Engineer: The target is a DUF1902 domain-containing protein from Methylococcaceae: MATIFVIDVSVCEGVWTAECDELGLVTEAASYDELTKRAGAIAPELAELNHVDLDSDSIRLRFSHEQSFNRLAG

The starting antibody Fv, numbered sequentially along its heavy (H:) and light (L:) chains, is: VH: QVQLKESGPGLVAPSQSLSITCTVSGFSLTDYVVHWVRQPPGKGLEWLGVIQVLGTTKYNSALMSRVSISKDNSKSQVFLKMKSLQTDDTAMYYCARGPEYYSAYYYYLDYWGQGTSVTVSS VL: QAVVTQESALTTSPGETVTLTCRSSTGAVTKIHFANWVQEKPDHLFTGLIGGTNKRFPGVPARFSGSLIGDKAALTITGAQTEDEAIYFCALYPKLNLVFGGGTKLTVL

The predicted pose of the binder on its target:
Amino acid sequence: MATIFVIDVSVCEGVWTAECDELGLVTEAASYDELTKRAGAIAPELAELNHVDLDSDSIRLRFSHEQSFNRLAG
Amino acid sequence: QVQLKESGPGLVAPSQSLSITCTVSGFSLTDYVVHWVRQPPGKGLEWLGVIQVLGTTKYNSALMSRVSISKDNSKSQVFLKMKSLQTDDTAMYYCARGPEYYSAYYYYLDYWGQGTSVTVSS
Amino acid sequence: QAVVTQESALTTSPGETVTLTCRSSTGAVTKIHFANWVQEKPDHLFTGLIGGTNKRFPGVPARFSGSLIGDKAALTITGAQTEDEAIYFCALYPKLNLVFGGGTKLTVL
């Protein structure tokens, strides 16, 4: 059974940030692609530290980044 | 060898601003994050914030309106600025090294500076 | 918001095992709090010992170990030495904010 961790994504001044309270994950990257790679590399170690009895194949990461619909129109 | 050294003004008048410089050696600010922590006289430690490798910052929510952290990678310097100082901001101020950029361990402090004393008094 | 509580003082003897604890006002301490342990010696000499609950930093003696015991984080010194007399701070990382405890003064007699 896969465990899903939601990663909250934000960007400010060109630097992308990922946070996940359930894992204690906080990291940054210069692009979204690099951010997802970094989070994927870190998350298995953090899951192990939390005594989650998983192997890395059972971890799934959901990246959530919200953008205002009004901003897209404008 | 890893070293951090704080340099600050010593004495600051109330309502004024504080600027402290942390100079690091033995590691690169492009590889490691740096924390700021203070210790008021006779009291415990208070985390002020952290600056990460790419420059993002996170602050103690109780102080975030008054605290700003920045850095200059080429000079190996990290800067703490605080505004609107009051007498209860009197403390020893420390910078401390945190995790390497690729580390999974987010908020730890392995090497500490010697600290710099700041007194807020008229 | 969280208050981190430690014993104010403990006394042990050389060769004994002593355990210092670290409690959070918000509930049980788990590995997502990434408990840190820091040693303060005179004069304001701070050294990190452990991060992420149980990961010793390079150069920290093996007699120092970190764990979770019940609802608390713990620092155990197995075979305490006279040079271990110090103040020990824990820090917890609840909701991505770092919060220090008040420190435990360890006396080794």

Analyst: All structures here, and all effects on binding, are computed rather than measured.

Engineer: What happens to binding when the binder carries H:Leu54Thr?

Analyst: Binding probably deteriorates sharply. In CDR-H2, H:Leu54 rests against target Val15, Glu28 and Ala29, and its backbone hydrogen-bonds to Glu28. The variant cannot be placed reliably on the target. Threonine may be too short and polar to cover that patch, so the starting design remains the running best.

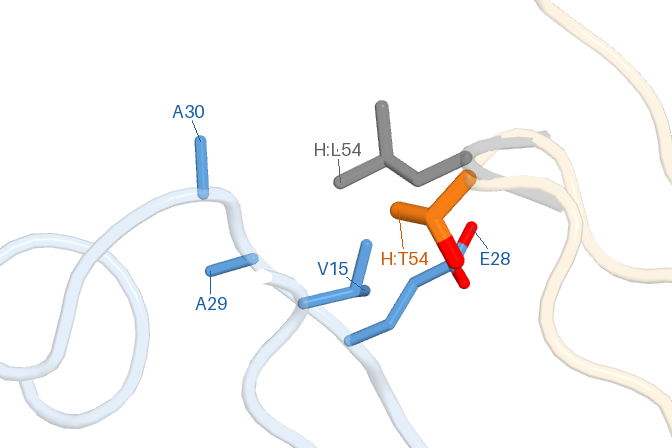
H:Leu54Thr overlaid on the earlier pose, with the old side chain gray, the new one orange, and target Val15, Glu28, Ala29 and Ala30 blue. The close-ups each come from a single predicted structure, whose polar contacts are dashed; the discussion ignores those that don't recur across predictions.

Engineer: What is the expected outcome of H:Leu54Tyr with H:Tyr101Trp?

Analyst: Probably diminished binding, so neither is kept. H:Tyr101 in CDR-H3 hydrogen-bonds to the backbone of target Glu28, lies against Arg38 and bonds to it through its own backbone. No dependable binding mode emerges for the variant. The larger side chains may crowd the site, but either edit could be responsible.

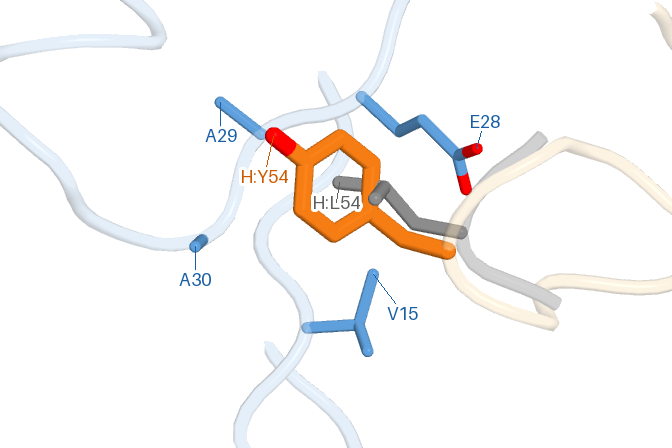
H:Leu54Tyr with target Val15, Glu28, Ala29 and Ala30.

Engineer: Does the variant with L:Lys31Gly and L:Leu96Arg bind less or more avidly than the running best?

Analyst: More avidly, by prediction, and both edits carry forward. In CDR-L3, L:Leu96 touches target Glu19, Gly24 and Val26, whereas arginine forms salt bridges with the acidic Asp8, Glu19 and Asp21. In CDR-L1, L:Lys31 leans on target Leu49, while glycine only grazes Leu49 and Asn50. H:Ala104 also loses contact with target Glu45. The gain could come from charge pairing, a less crowded CDR-L1, or both.

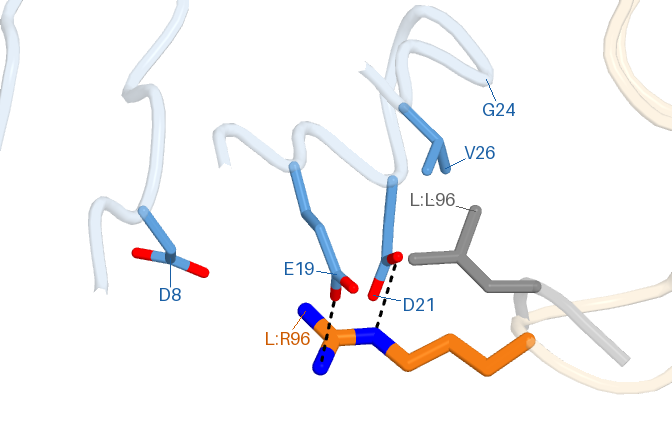
L:Leu96Arg with target Asp8, Glu19, Asp21, Gly24 and Val26.

Engineer: What happens with L:Ile32Leu and L:Phe34Leu together?

Analyst: Binding probably deteriorates, and both CDR-L1 edits are dropped. L:Leu32 keeps isoleucine's contacts with target Leu23 and Asn50 and adds Glu22. However, L:Phe34 covers target Gly24, Leu46 and Leu49, while leucine only brushes Gly24 and Leu49. Losing the ring from this nonpolar patch seems the likelier cause, though the edits are not separated.

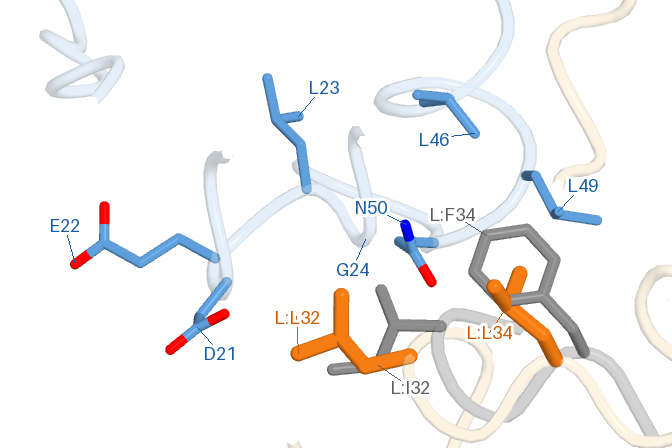
L:Ile32Leu and L:Phe34Leu with target Glu22, Leu23, Gly24, Leu46, Leu49 and Asn50.

Engineer: What outcome is expected from H:Tyr101Ser with L:Phe34Pro?

Analyst: Probably greatly diminished binding, so the running best stands. The edits remove the rings that meet target Glu28 and Arg38 on the heavy side, and Gly24, Leu46 and Leu49 on the light side. The variant's placement is too uncertain to give new contacts or divide the blame.

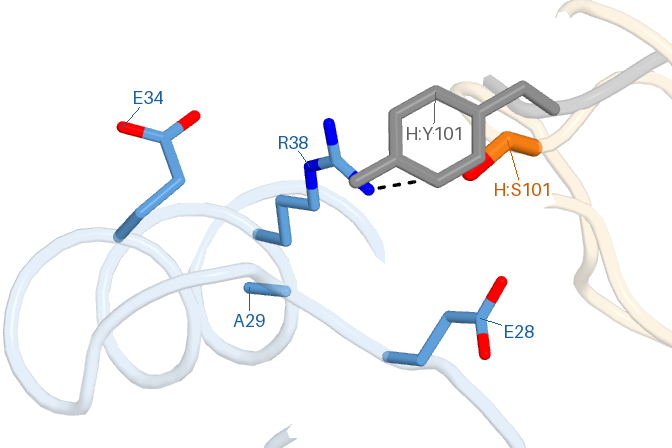
H:Tyr101Ser with target Glu28, Ala29, Glu34 and Arg38.

Engineer: Is the target bound less or more avidly with L:Phe34Gly and L:Lys95His?

Analyst: Less avidly, the prediction says, and neither is retained. Glycine has no lasting contact where L:Phe34 covers target Gly24, Leu46 and Leu49. In CDR-L3, L:Lys95 and histidine alike only skim target Asp21, so the missing ring is the more plausible cause.

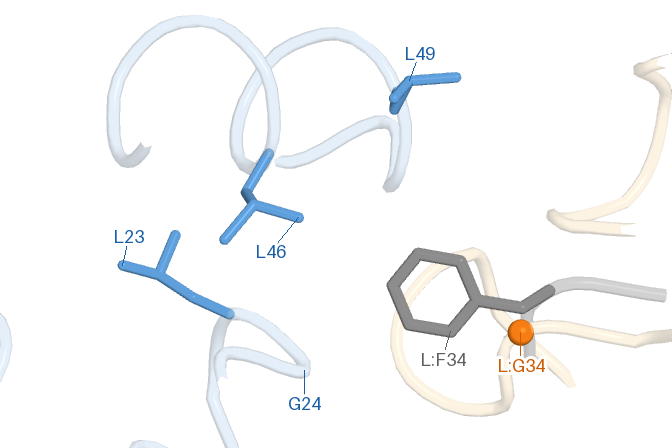
L:Phe34Gly with target Leu23, Gly24, Leu46 and Leu49.

Engineer: What does H:Tyr102Trp do to binding?

Analyst: Binding probably stays level, and tyrosine remains. This CDR-H3 residue hardly reaches target Arg38 and Ile42, and tryptophan merely grazes Arg38. A bigger ring apparently adds little at the fringe of the interface.

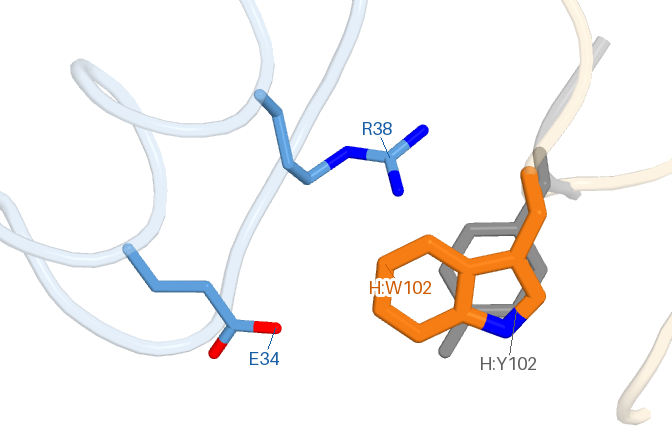
H:Tyr102Trp with target Glu34 and Arg38.

Engineer: What is the expected outcome of H:Gln52Phe?

Analyst: Probably improved binding, making this the running best. H:Gln52 in CDR-H2 lies against target Glu28, and phenylalanine keeps that contact while reaching Val26. Nearby, H:Thr56 gains a hydrogen bond to target Thr17 and packing against Glu28. The ring plausibly covers more nonpolar strand surface and helps seat the loop.

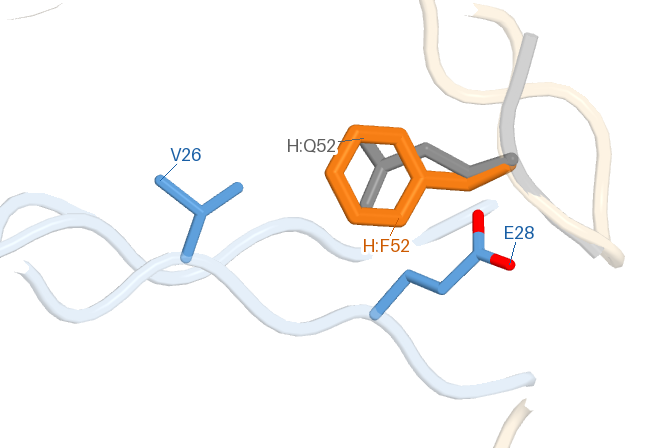
H:Gln52Phe with target Val26 and Glu28.

Engineer: Does the variant with H:Tyr105Met and L:Phe34Pro bind less or more avidly?

Analyst: Less avidly, as modelled, so both are discarded. Methionine preserves the contact that H:Tyr105 in CDR-H3 makes with target Leu49. Proline gives up target Gly24, Leu46 and Leu49 for a faint touch on Asn50. That again suggests the loss of L:Phe34 matters, without clearing the methionine.

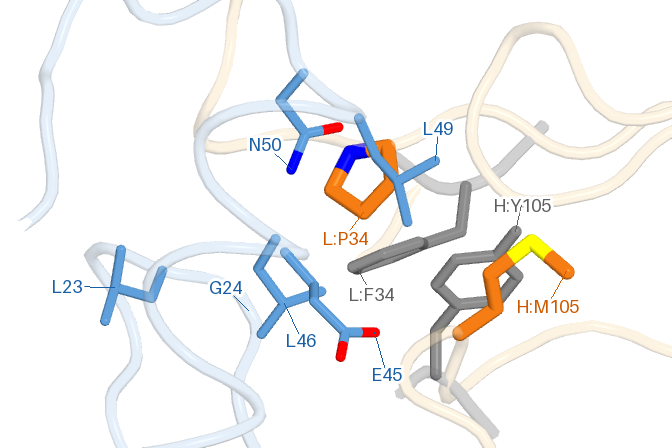
L:Phe34Pro and H:Tyr105Met with target Gly24, Leu46, Leu49 and Asn50.

Engineer: What happens when the binder carries the reversion L:Arg96Leu?

Analyst: Binding probably stays level, and arginine is kept. Its salt bridges to target Glu19 and Asp21 give way to leucine nestling against Glu19, Asp21, Gly24 and Val26. H:Tyr107 gains a hydrogen bond to the backbone of target Val26, while H:Tyr106 loses its contact there. Packing seems able to replace charge pairing, which hints that L:Lys31Gly mattered in the earlier gain.

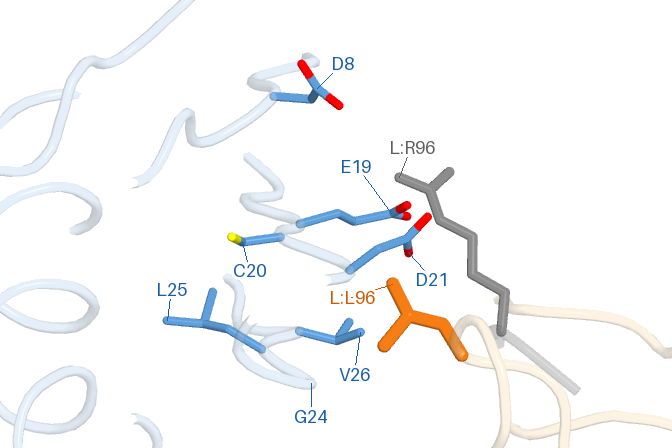
L:Arg96Leu with target Glu19, Asp21, Gly24 and Val26.

Engineer: What is expected of L:Phe34Asp?

Analyst: Probably diminished binding, so phenylalanine stays. Aspartate holds no steady contact where the ring meets target Gly24, Leu46 and Leu49. This edit isolates the position, and a short, charged side chain presumably suits that hydrophobic patch poorly.

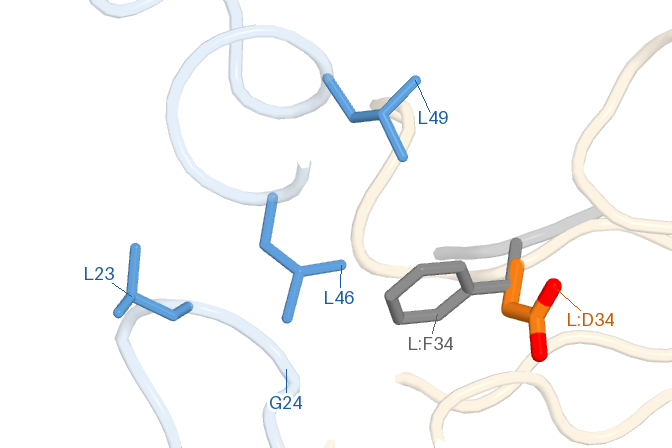
L:Phe34Asp with target Leu23, Gly24, Leu46 and Leu49.

Engineer: Does the H:Tyr106Phe variant bind less or more avidly than the running best?

Analyst: About equally avidly, by prediction, and it is not adopted. H:Tyr106 in CDR-H3 sits against target Val26 and Thr27, while phenylalanine keeps only Val26. L:Arg96 also loses its salt bridges to target Glu19 and Asp21, another suggestion that they are dispensable.

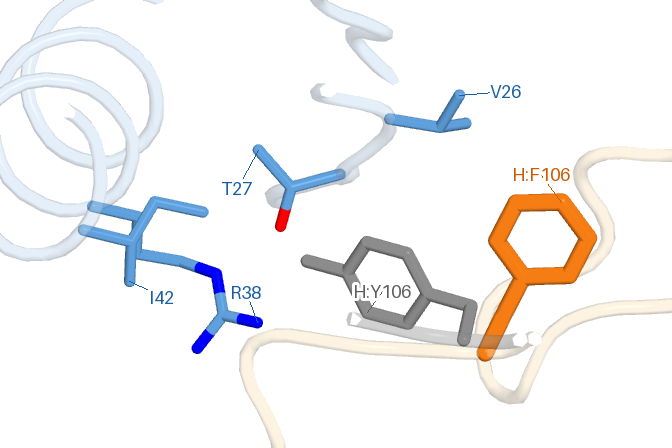
H:Tyr106Phe with target Val26, Thr27, Arg38 and Ile42.

Engineer: What happens to binding with L:Asn97Gln?

Analyst: Binding probably improves, and the edit joins the running best. Neither side chain at this CDR-L3 position steadily touches the target. Elsewhere, H:Leu54 reaches target Ala30, L:Thr30 hydrogen-bonds to target Asn50, and L:Ile32 meets target Gly24. Meanwhile H:Tyr106 leaves target Val26, and L:Phe34 leaves target Leu49. The effect looks indirect, perhaps through a shift in the loops.

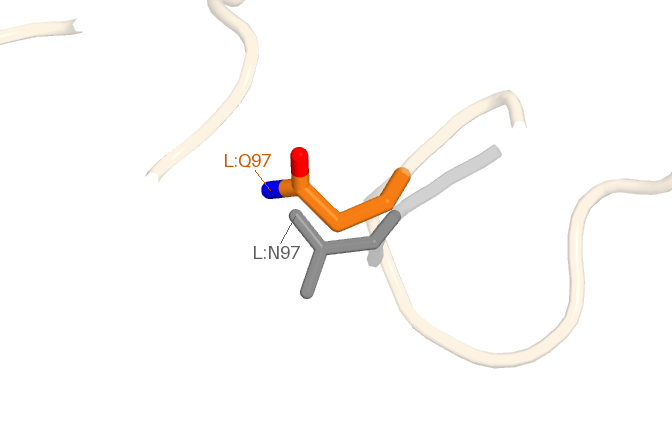
L:Asn97Gln, with no target residue near enough to draw.

Engineer: What is the expected outcome of H:Tyr108Ala?

Analyst: Probably greatly diminished binding, so tyrosine is retained. Neither residue at this CDR-H3 position holds a target contact. Yet H:Leu54 loses target Ala30, H:Thr56 its packing against target Glu28, and L:Thr30 its bond to target Asn50. Direct contacts cannot explain this, but the ring may support the loop or the pairing of the chains.

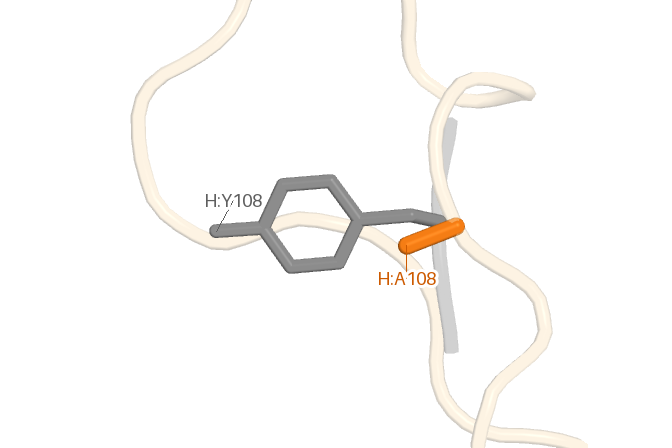
H:Tyr108Ala, with no target residue near enough to draw.

Engineer: Does the L:Gly31Ser variant bind less or more avidly?

Analyst: Far less avidly, according to the prediction, so glycine stays. L:Gly31 makes a backbone-to-backbone hydrogen bond with target Leu49, whereas serine just rests against that residue. L:Thr30, L:Ile32 and H:Leu54 lose their links to target Asn50, Gly24 and Ala30 respectively, although H:Tyr106 regains target Val26. Glycine may allow a close approach or backbone shape that even a small side chain hinders.

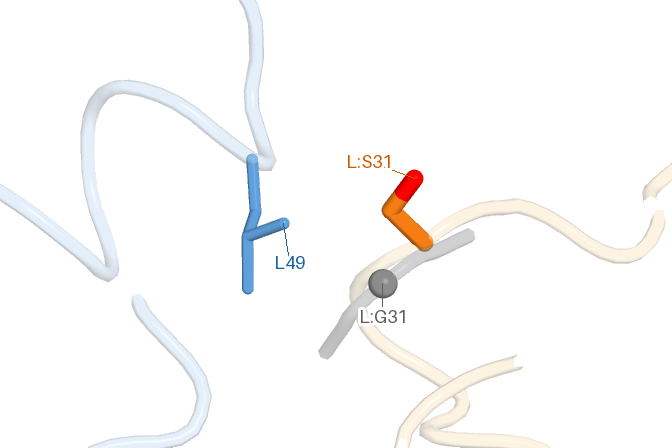
L:Gly31Ser with target Leu49.

Engineer: Which design is best overall?

Analyst: The one carrying H:Gln52Phe, L:Lys31Gly, L:Leu96Arg and L:Asn97Gln. It is predicted to bind far better than the start, with a confidently modelled interface: VH: QVQLKESGPGLVAPSQSLSITCTVSGFSLTDYVVHWVRQPPGKGLEWLGVIFVLGTTKYNSALMSRVSISKDNSKSQVFLKMKSLQTDDTAMYYCARGPEYYSAYYYYLDYWGQGTSVTVSS VL: QAVVTQESALTTSPGETVTLTCRSSTGAVTGIHFANWVQEKPDHLFTGLIGGTNKRFPGVPARFSGSLIGDKAALTITGAQTEDEAIYFCALYPKRQLVFGGGTKLTVL

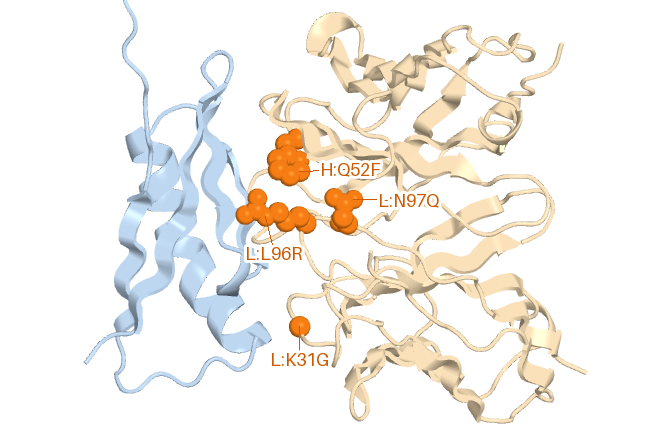
The final complex, with the target pale blue, the binder pale orange and the side chains that differ from the start as orange spheres.

Engineer: What does this target want from a binder?

Analyst: Around target Val26 to Ala30, the predictions favor hydrophobic cover from H:Phe52 and H:Leu54, with hydrogen bonds to target Glu28 from the CDR-H2 backbone, H:Thr56 and H:Tyr101. That tyrosine also engages target Arg38, though it is only ever edited alongside another position.

On the target helix bearing Leu46, Leu49 and Asn50, they favor the aromatic L:Phe34 and a closely fitting CDR-L1, with L:Gly31 bonding through its backbone between the polar L:Thr30 and the nonpolar L:Ile32. Near target Glu19 and Asp21, L:Arg96 and leucine serve about equally. Away from direct contact, they favor L:Gln97 and H:Tyr108, possibly as loop supports.

They argue against threonine in place of H:Leu54, small or charged replacements for L:Phe34, a side chain on L:Gly31, and trimming H:Tyr108 merely because it makes no steady target contact.